Changes to a minibinder against a Streptomyces anti-sigma factor antagonist

The target was an anti-sigma factor antagonist from Streptomyces, possibly a single domain of it.

Target sequence: MTVEITPDGTVAVGGEIDSAGAPRLYRSLRAALALHPEGVRLDLGGVTFCDCAGLRALLTARSAWLARAARVARRRSPGGHPALTPGTPLLLGPTSPRMARLLRLTGTEGLFLPPRAGRDQ

Starting binder: MNVAGLSDEELDRLNERLAREVLASIADSDDPRERRAVADFFDYVSRTDDAPAILQNLYDLLRAAQ

Modelled complex:
Amino acid sequence: MTVEITPDGTVAVGGEIDSAGAPRLYRSLRAALALHPEGVRLDLGGVTFCDCAGLRALLTARSAWLARAARVARRRSPGGHPALTPGTPLLLGPTSPRMARLLRLTGTEGLFLPPRAGRDQ
Amino acid sequence: MNVAGLSDEELDRLNERLAREVLASIADSDDPRERRAVADFFDYVSRTDDAPAILQNLYDLLRAAQ
Repeated sequence: MTVEITPDGTVAVGGEIDSAGAPRLYRSLRAALALHPEGVRLDLGGVTFCDCAGLRALLTARSAWLARAARVARRRSPGGHPALTPGTPLLLGPTSPRMARLLRLTGTEGLFLPPRAGRDQ
Repeated sequence: MNVAGLSDEELDRLNERLAREVLASIADSDDPRERRAVADFFDYVSRTDDAPAILQNLYDLLRAAQ
């Protein structure tokens, strides 16, 4: 498994994501989000397989960002500044057919897409 | 159906039902690791705060396929 963080805020992942690679993926996502607090793009076009450990790494990194964003928003602006609206911290970009299928089968794909009008979280 | 209004017990039953439907839909998958990854994920879902959102998405997806 390979993970690269580009300066433009893309996290590119290649190979098989399993319990061996998932901790490093999680740390890489947290590091990328620290460098790009507005969110990062996921390039999963090179992912050949992903298991539950890989999905958990994505979900846990997303949840940690959302929890921090909510705390920061409460301190900065009680007056309804745009920073009070949660974003999409891990935005799905290129995605291999097998990875896309897993995201659909598990009901998780929508968590990595831009919010739809009138849709809540 | 509004999944966000369900009790924990109702969420667990919905998770079991939807897991069964999804796993049946991939019973003849050409990669046995896929079924295991999906099964393991549904075992995890009951322990995550994302459970209502995930199950709502999956319910809507499976209902639209019928």

Every structure and binding outcome here is a prediction from a modelled interface, not a measurement.

Variant 1. The starting binder received R33G, F42M, R47E and D50N. R33 had formed a salt bridge with target E16 and rested against target F49, F42 had grazed target L105, and R47 had sat near the like-charged target R56. D50 had paired with target R62 and hydrogen-bonded to target S63. Predicted binding was much weaker, and the complex could not be modelled reliably. Removing charged partners at both ends of the interface may have contributed, though no change was isolated.

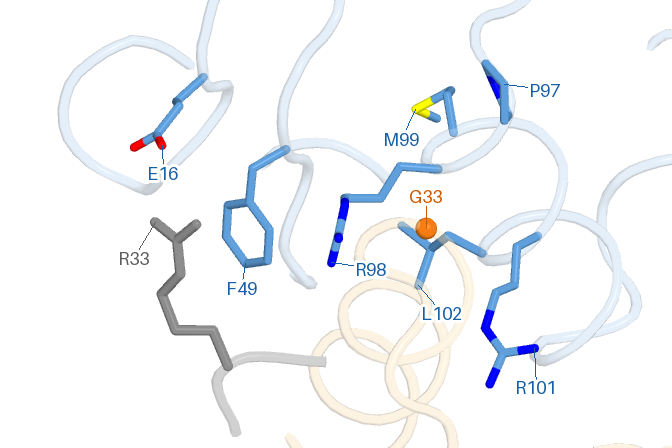
R33G, with the variant laid onto the earlier pose near target E16, F49 and R98; the old side chain is gray, the new one orange and target residues blue. In every panel, a dashed line is a polar contact in that particular model; the discussion ignores those that don't recur across predictions.

Variant 2. A53W enlarged a helix 3 residue that had only brushed target L111. The variant ranked lower than the starting binder. W53 settled against L111, but binder I54 lost its contact with that leucine, suggesting that the bulky ring competed with its neighbour for the same surface.

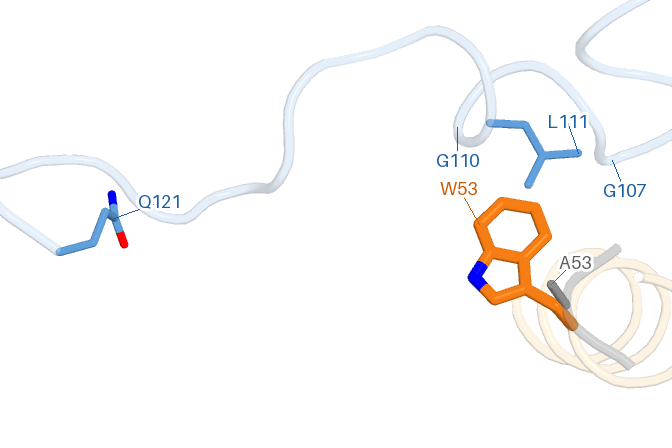
A53W beside target G107, G110 and L111.

Variant 3. A53E put an acid in place of the same alanine at the edge of target L111. Computed binding went up, and this became the running best. E53 formed a salt bridge with target R62 and lay against L111, while binder N57 lost its hydrogen bond to the backbone of target G107. Glutamate probably suited the site because its methylene groups could cover the leucine while its charged tip reached the arginine, which tryptophan could not pair with in that way.

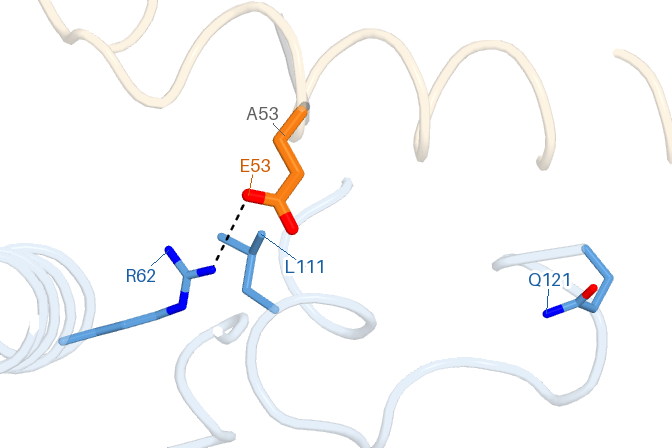
A53E with target R62, L111 and Q121.

Variant 4. V22T altered a helix 1 residue that had leaned on target L105. It was predicted to impair binding severely, leaving no dependable binding pose. Threonine is about the size of valine but swaps a methyl for a hydroxyl, so the result suggests that this position needed a nonpolar surface, for covering L105 or for the binder's own packing.

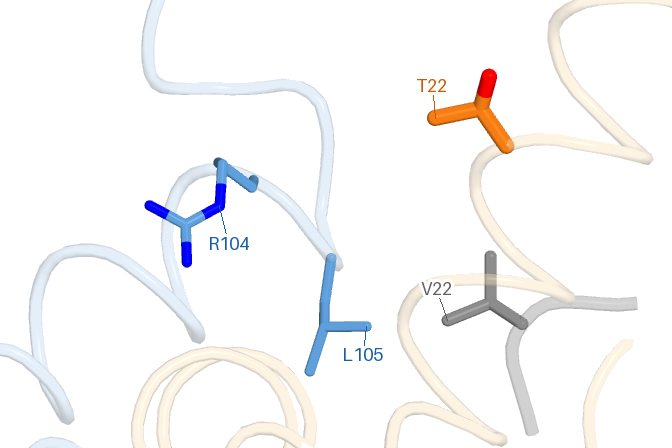
V22T, laid onto the earlier pose, by target R104 and L105.

Variant 5. This combined R33Q, E34P, F41L and L61Q. R33 had engaged target E16 and F49, and E34 had bridged to target R101 while touching target L105. F41 had filled the space among target C52, L55, L59, T106 and T108, and L61 had skimmed target R104. The variant ranked far below the running best, with no trustworthy placement. Proline could have distorted helix 2, and leucine may have underfilled the F41 site, but these effects could not be separated.

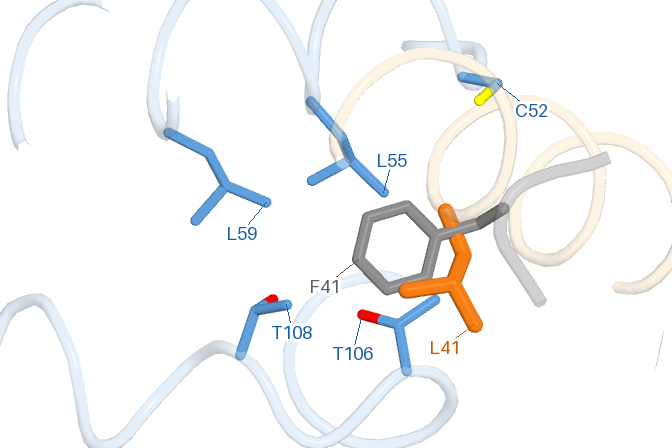
F41L, laid onto the earlier pose, among target C52, L55, L59, T106 and T108.

Variant 6. S25I, R33I, D50Y and I54N were made together. S25 had lightly touched target L105, R33 and D50 had paired with target E16 and R62 respectively, and I54 had lain across target G107, T108 and L111. Computed binding fell sharply, and the docking was uncertain. The set removed charges and made a hydrophobic contact polar, either of which might explain the fall.

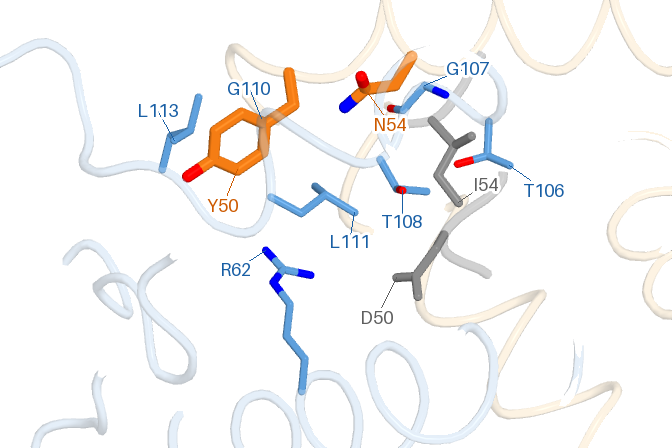
I54N and D50Y near target R62, G107, T108 and L111.

Variant 7. L61Q was tested alone, replacing the helix 3 leucine that had skimmed target R104. Predicted binding was much weaker. Q61 made only glancing contact with R104 and target G107. Elsewhere, binder E34 and V38 came away from target L105 and binder D50 lost its salt bridge to target R62, although binder Y44 reached target C52. These scattered losses suggested a subtle shift in how the binder sat.

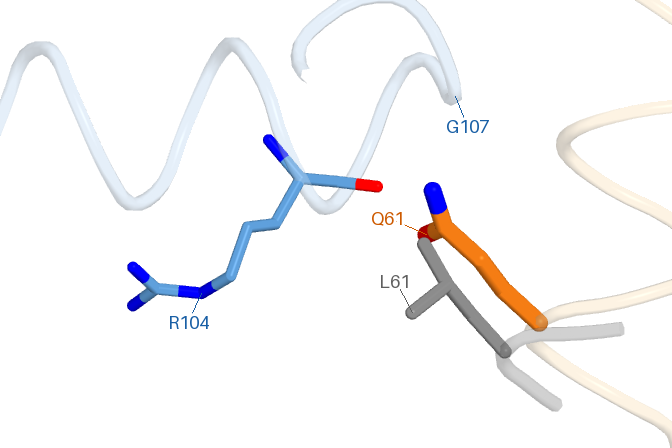
L61Q next to target R104 and G107.

Variant 8. The changes were I26T, Y44M, D50E and I54V. I26 had covered target L105, Y44 had rested on target R56, D50 had held target R62 and S63, and I54 had spanned target G107, T108 and L111. The set was predicted to impair binding. T26 only brushed L105 and target R101, V54 retained just G107, and E50 kept S63 but lost R62. M44 added target C52 as binder F41 let go of it, and binder S25 gained a backbone hydrogen bond with R101. Thinner hydrophobic coverage and the missing salt bridge plausibly outweighed the gains.

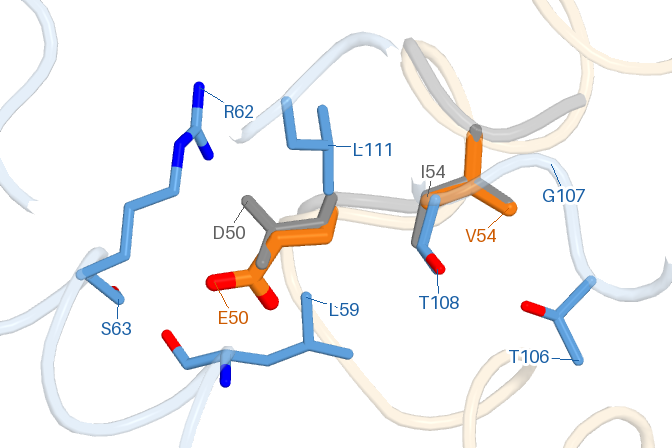
I54V and D50E with target R62, S63, G107, T108 and L111.

Variant 9. T48V changed a residue in the loop between helices 2 and 3 that had no lasting contact with the target. Computed binding went down. V48 also stayed clear of the target, while binder D50 lost its hydrogen bond to target S63 and binder Y44 gained target C52. Any effect was presumably indirect, perhaps through the loop's shape.

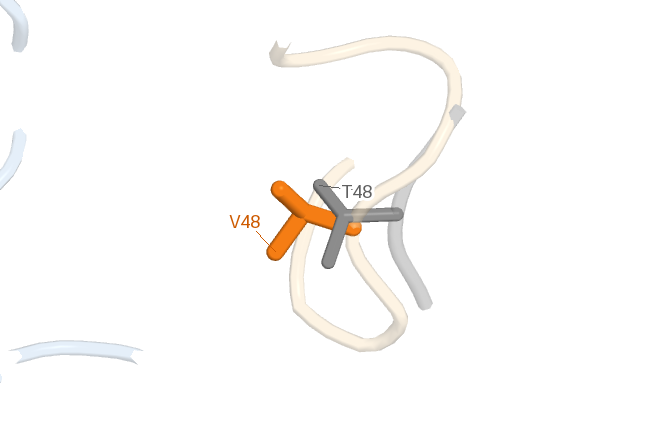
T48V, with no target residue close enough to draw.

Variant 10. E16R, Y44M, D49P and L61Q were introduced together. Binder E16 and D49 had made no stable target contact, Y44 had rested on target R56, and L61 had skimmed target R104. Predicted binding was stronger, and all four changes passed into the new running best. M44 lay against target C52 and R56, Q61 hydrogen-bonded to the backbone of R104, P49 grazed target S63, and R16 remained out of contact. Binder I54 gained target L59, while binder F41 lost C52 and L59, and binder D30 lost a salt bridge with target R98. Proline may have stiffened the loop and helped seat helix 3, but no single change could be credited. L61Q had ranked far lower alone and Y44M had appeared in a lower-ranked set, so context evidently mattered.

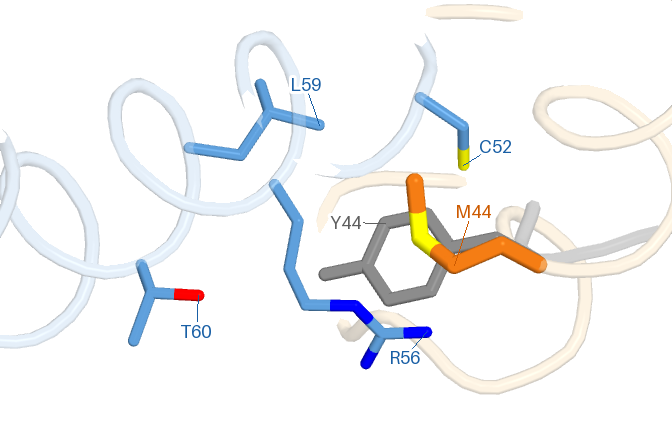
Y44M beside target C52, R56, L59 and T60.

Variant 11. D30P altered the loop after helix 1, where D30 no longer had a persistent target partner. Computed binding was essentially unchanged, and the running best stayed. P30 made no regular contact either, consistent with a loop position that tolerated both rigidity and loss of charge.

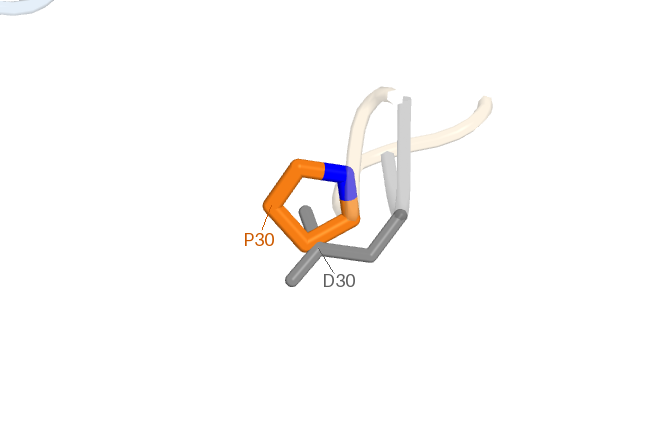
D30P, with no target residue within drawing range.

Variant 12. R63E reversed the charge of a helix 3 residue that had not engaged the target. The variant ranked about level with the running best and was not kept. E63 likewise found no partner. Binder N57 touched target G107 and hydrogen-bonded to its backbone again, without a clear predicted benefit.

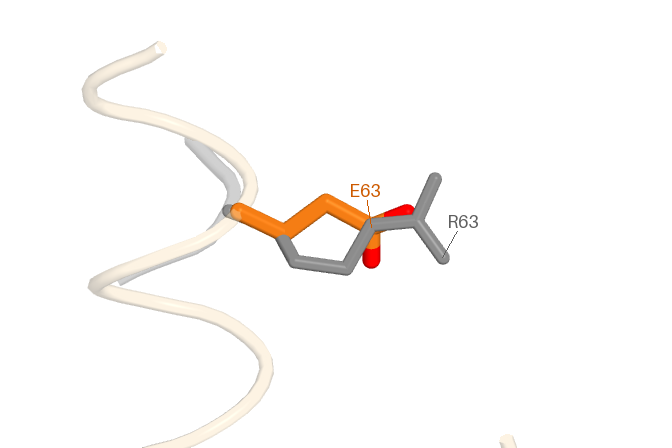
R63E, with no target residue near enough to show.

Variant 13. T48V was tried again, now beside binder P49, with T48 still lacking a steady target contact. Predicted binding stayed about the same, and the change was not adopted. V48 remained off the interface, and this time binder D50 kept target S63. The neighbouring proline may have made the loop less sensitive, though the contacts did not establish this.

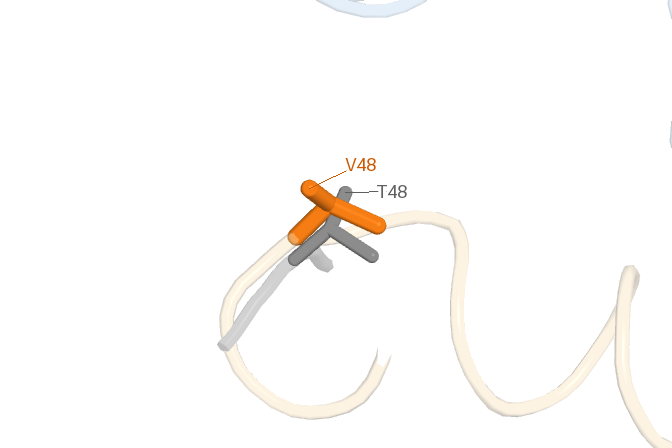
T48V in the later background, with no target residue close enough to draw.

Variant 14. This carried I26L, E34R, D40P and F42A. I26 and E34 had pressed on target L105, with E34 also bridging to target R101. D40 had touched target C52, and F42 had grazed L105. Computed binding dropped steeply, and no reliable pose emerged. Possible causes included an arginine facing R101, a proline inside helix 2 and the loss of an aromatic side chain that may have supported the binder's fold.

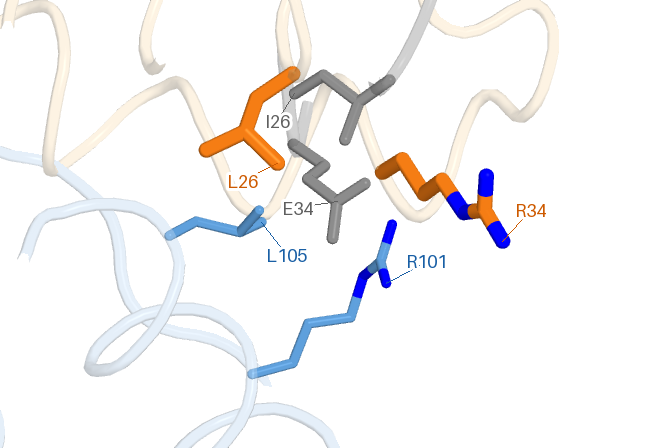
E34R and I26L, laid onto the earlier pose, by target R101 and L105.

Variant 15. I54S replaced the helix 3 isoleucine that had nestled against target L59, T108 and L111. This one change was predicted to impair binding greatly. The binder adopted a different pose, in which S54 had no consistent target contact. A small polar side chain apparently could not hold helix 3 on this largely nonpolar patch, in keeping with the lower-ranked sets containing asparagine or valine here.

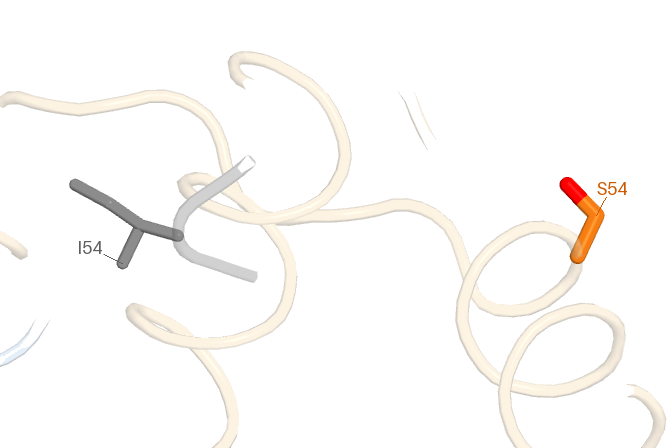
I54S, with the old binder laid onto the new pose and no target residue close enough to draw.

Variant 16. I26H, D31A, E53Q and L58K were combined. I26 had covered target L105, D31 had paired with target R98, E53 had engaged target R62 and L111, and L58 had lain over target G107. The variant ranked far lower. H26 still touched L105 and Q53 still touched L111, but the salt bridges from positions 31 and 53 were gone. K58 contacted L105 and hydrogen-bonded to the backbone of target R104 and L105, while binder Q61 lost its bond to R104 and binder F41 regained target L59. Removing acids and adding a lysine was probably a poor match for this arginine-rich surface.

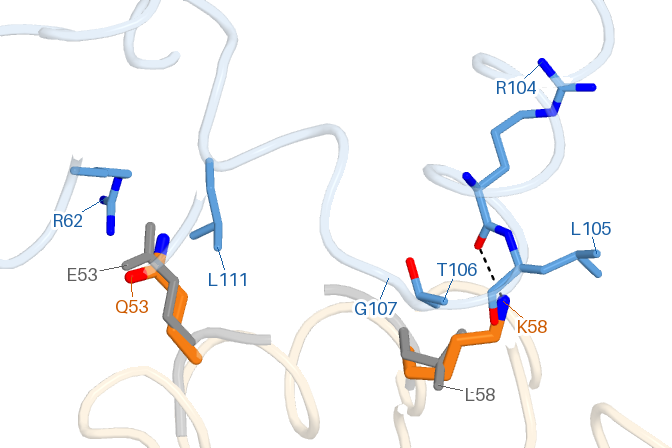
L58K and E53Q with target R62, R104, L105, G107 and L111.

Variant 17. The changes were I26L, E34D, V38M and I54Y. I26, E34 and V38 had surrounded target L105, E34 had also paired with target R101, and I54 had fitted against target L59, T108 and L111. Predicted binding was far weaker, and the binder could not be placed with confidence. Reshaping the cluster around L105, shortening the acid or crowding the I54 site could each have been responsible.

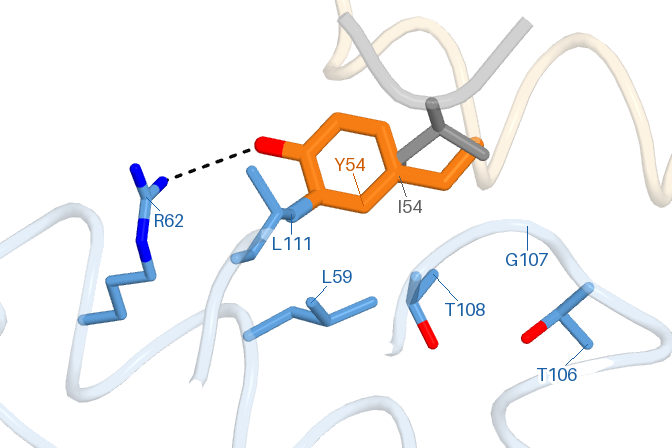
I54Y among target L59, R62, T108 and L111.

The best design overall was variant 10, which carried E16R, Y44M, D49P, A53E and L61Q. It ranked higher than the starting binder, and its interface was predicted with confidence.

Final binder: MNVAGLSDEELDRLNRRLAREVLASIADSDDPRERRAVADFFDMVSRTPDAPEILQNLYDQLRAAQ

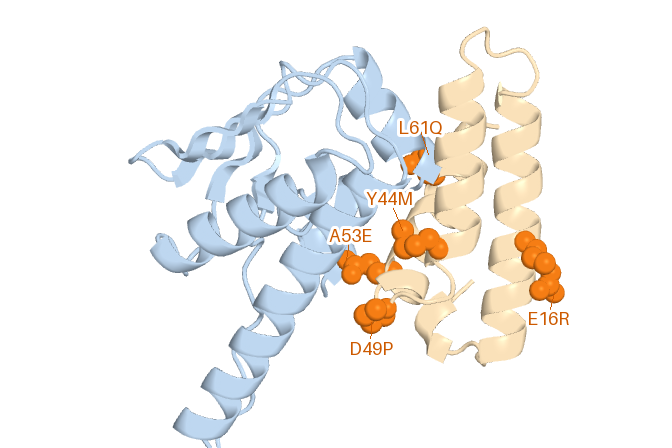
The whole final complex, with the target pale blue, the binder pale orange and side chains that differ from the start as orange spheres.

For this target, the predictions favor a hydrophobic centre with charged partners around it. Binder V22, I26 and V38 cover target L105, F41 sits against target L55, T106 and T108, I54 meets target L59, T108 and L111, and L58 covers target G107. Single changes give the firmest support for keeping positions 22 and 54 nonpolar. The case for the others rests on contacts and combined changes.

Around that centre, the predictions favor acids facing the target's arginines: binder D31 with R98, E34 with R101, D50 and E53 with R62, and D60 with R119. Only E53 was isolated as a predicted gain. Binder R33 supplies the opposite charge for target E16. Binder M44, against target C52 and R56, and Q61, at the backbone of target R104, are supported only together with R16 and P49.

The predictions argue against polar replacements in the hydrophobic centre, tryptophan at 53 and L61Q on its own. Less directly, they discourage removing the interface charges or putting proline in helix 2. The changes tried at binder positions 30, 48 and 63, away from the contact surface, offered no predicted gain.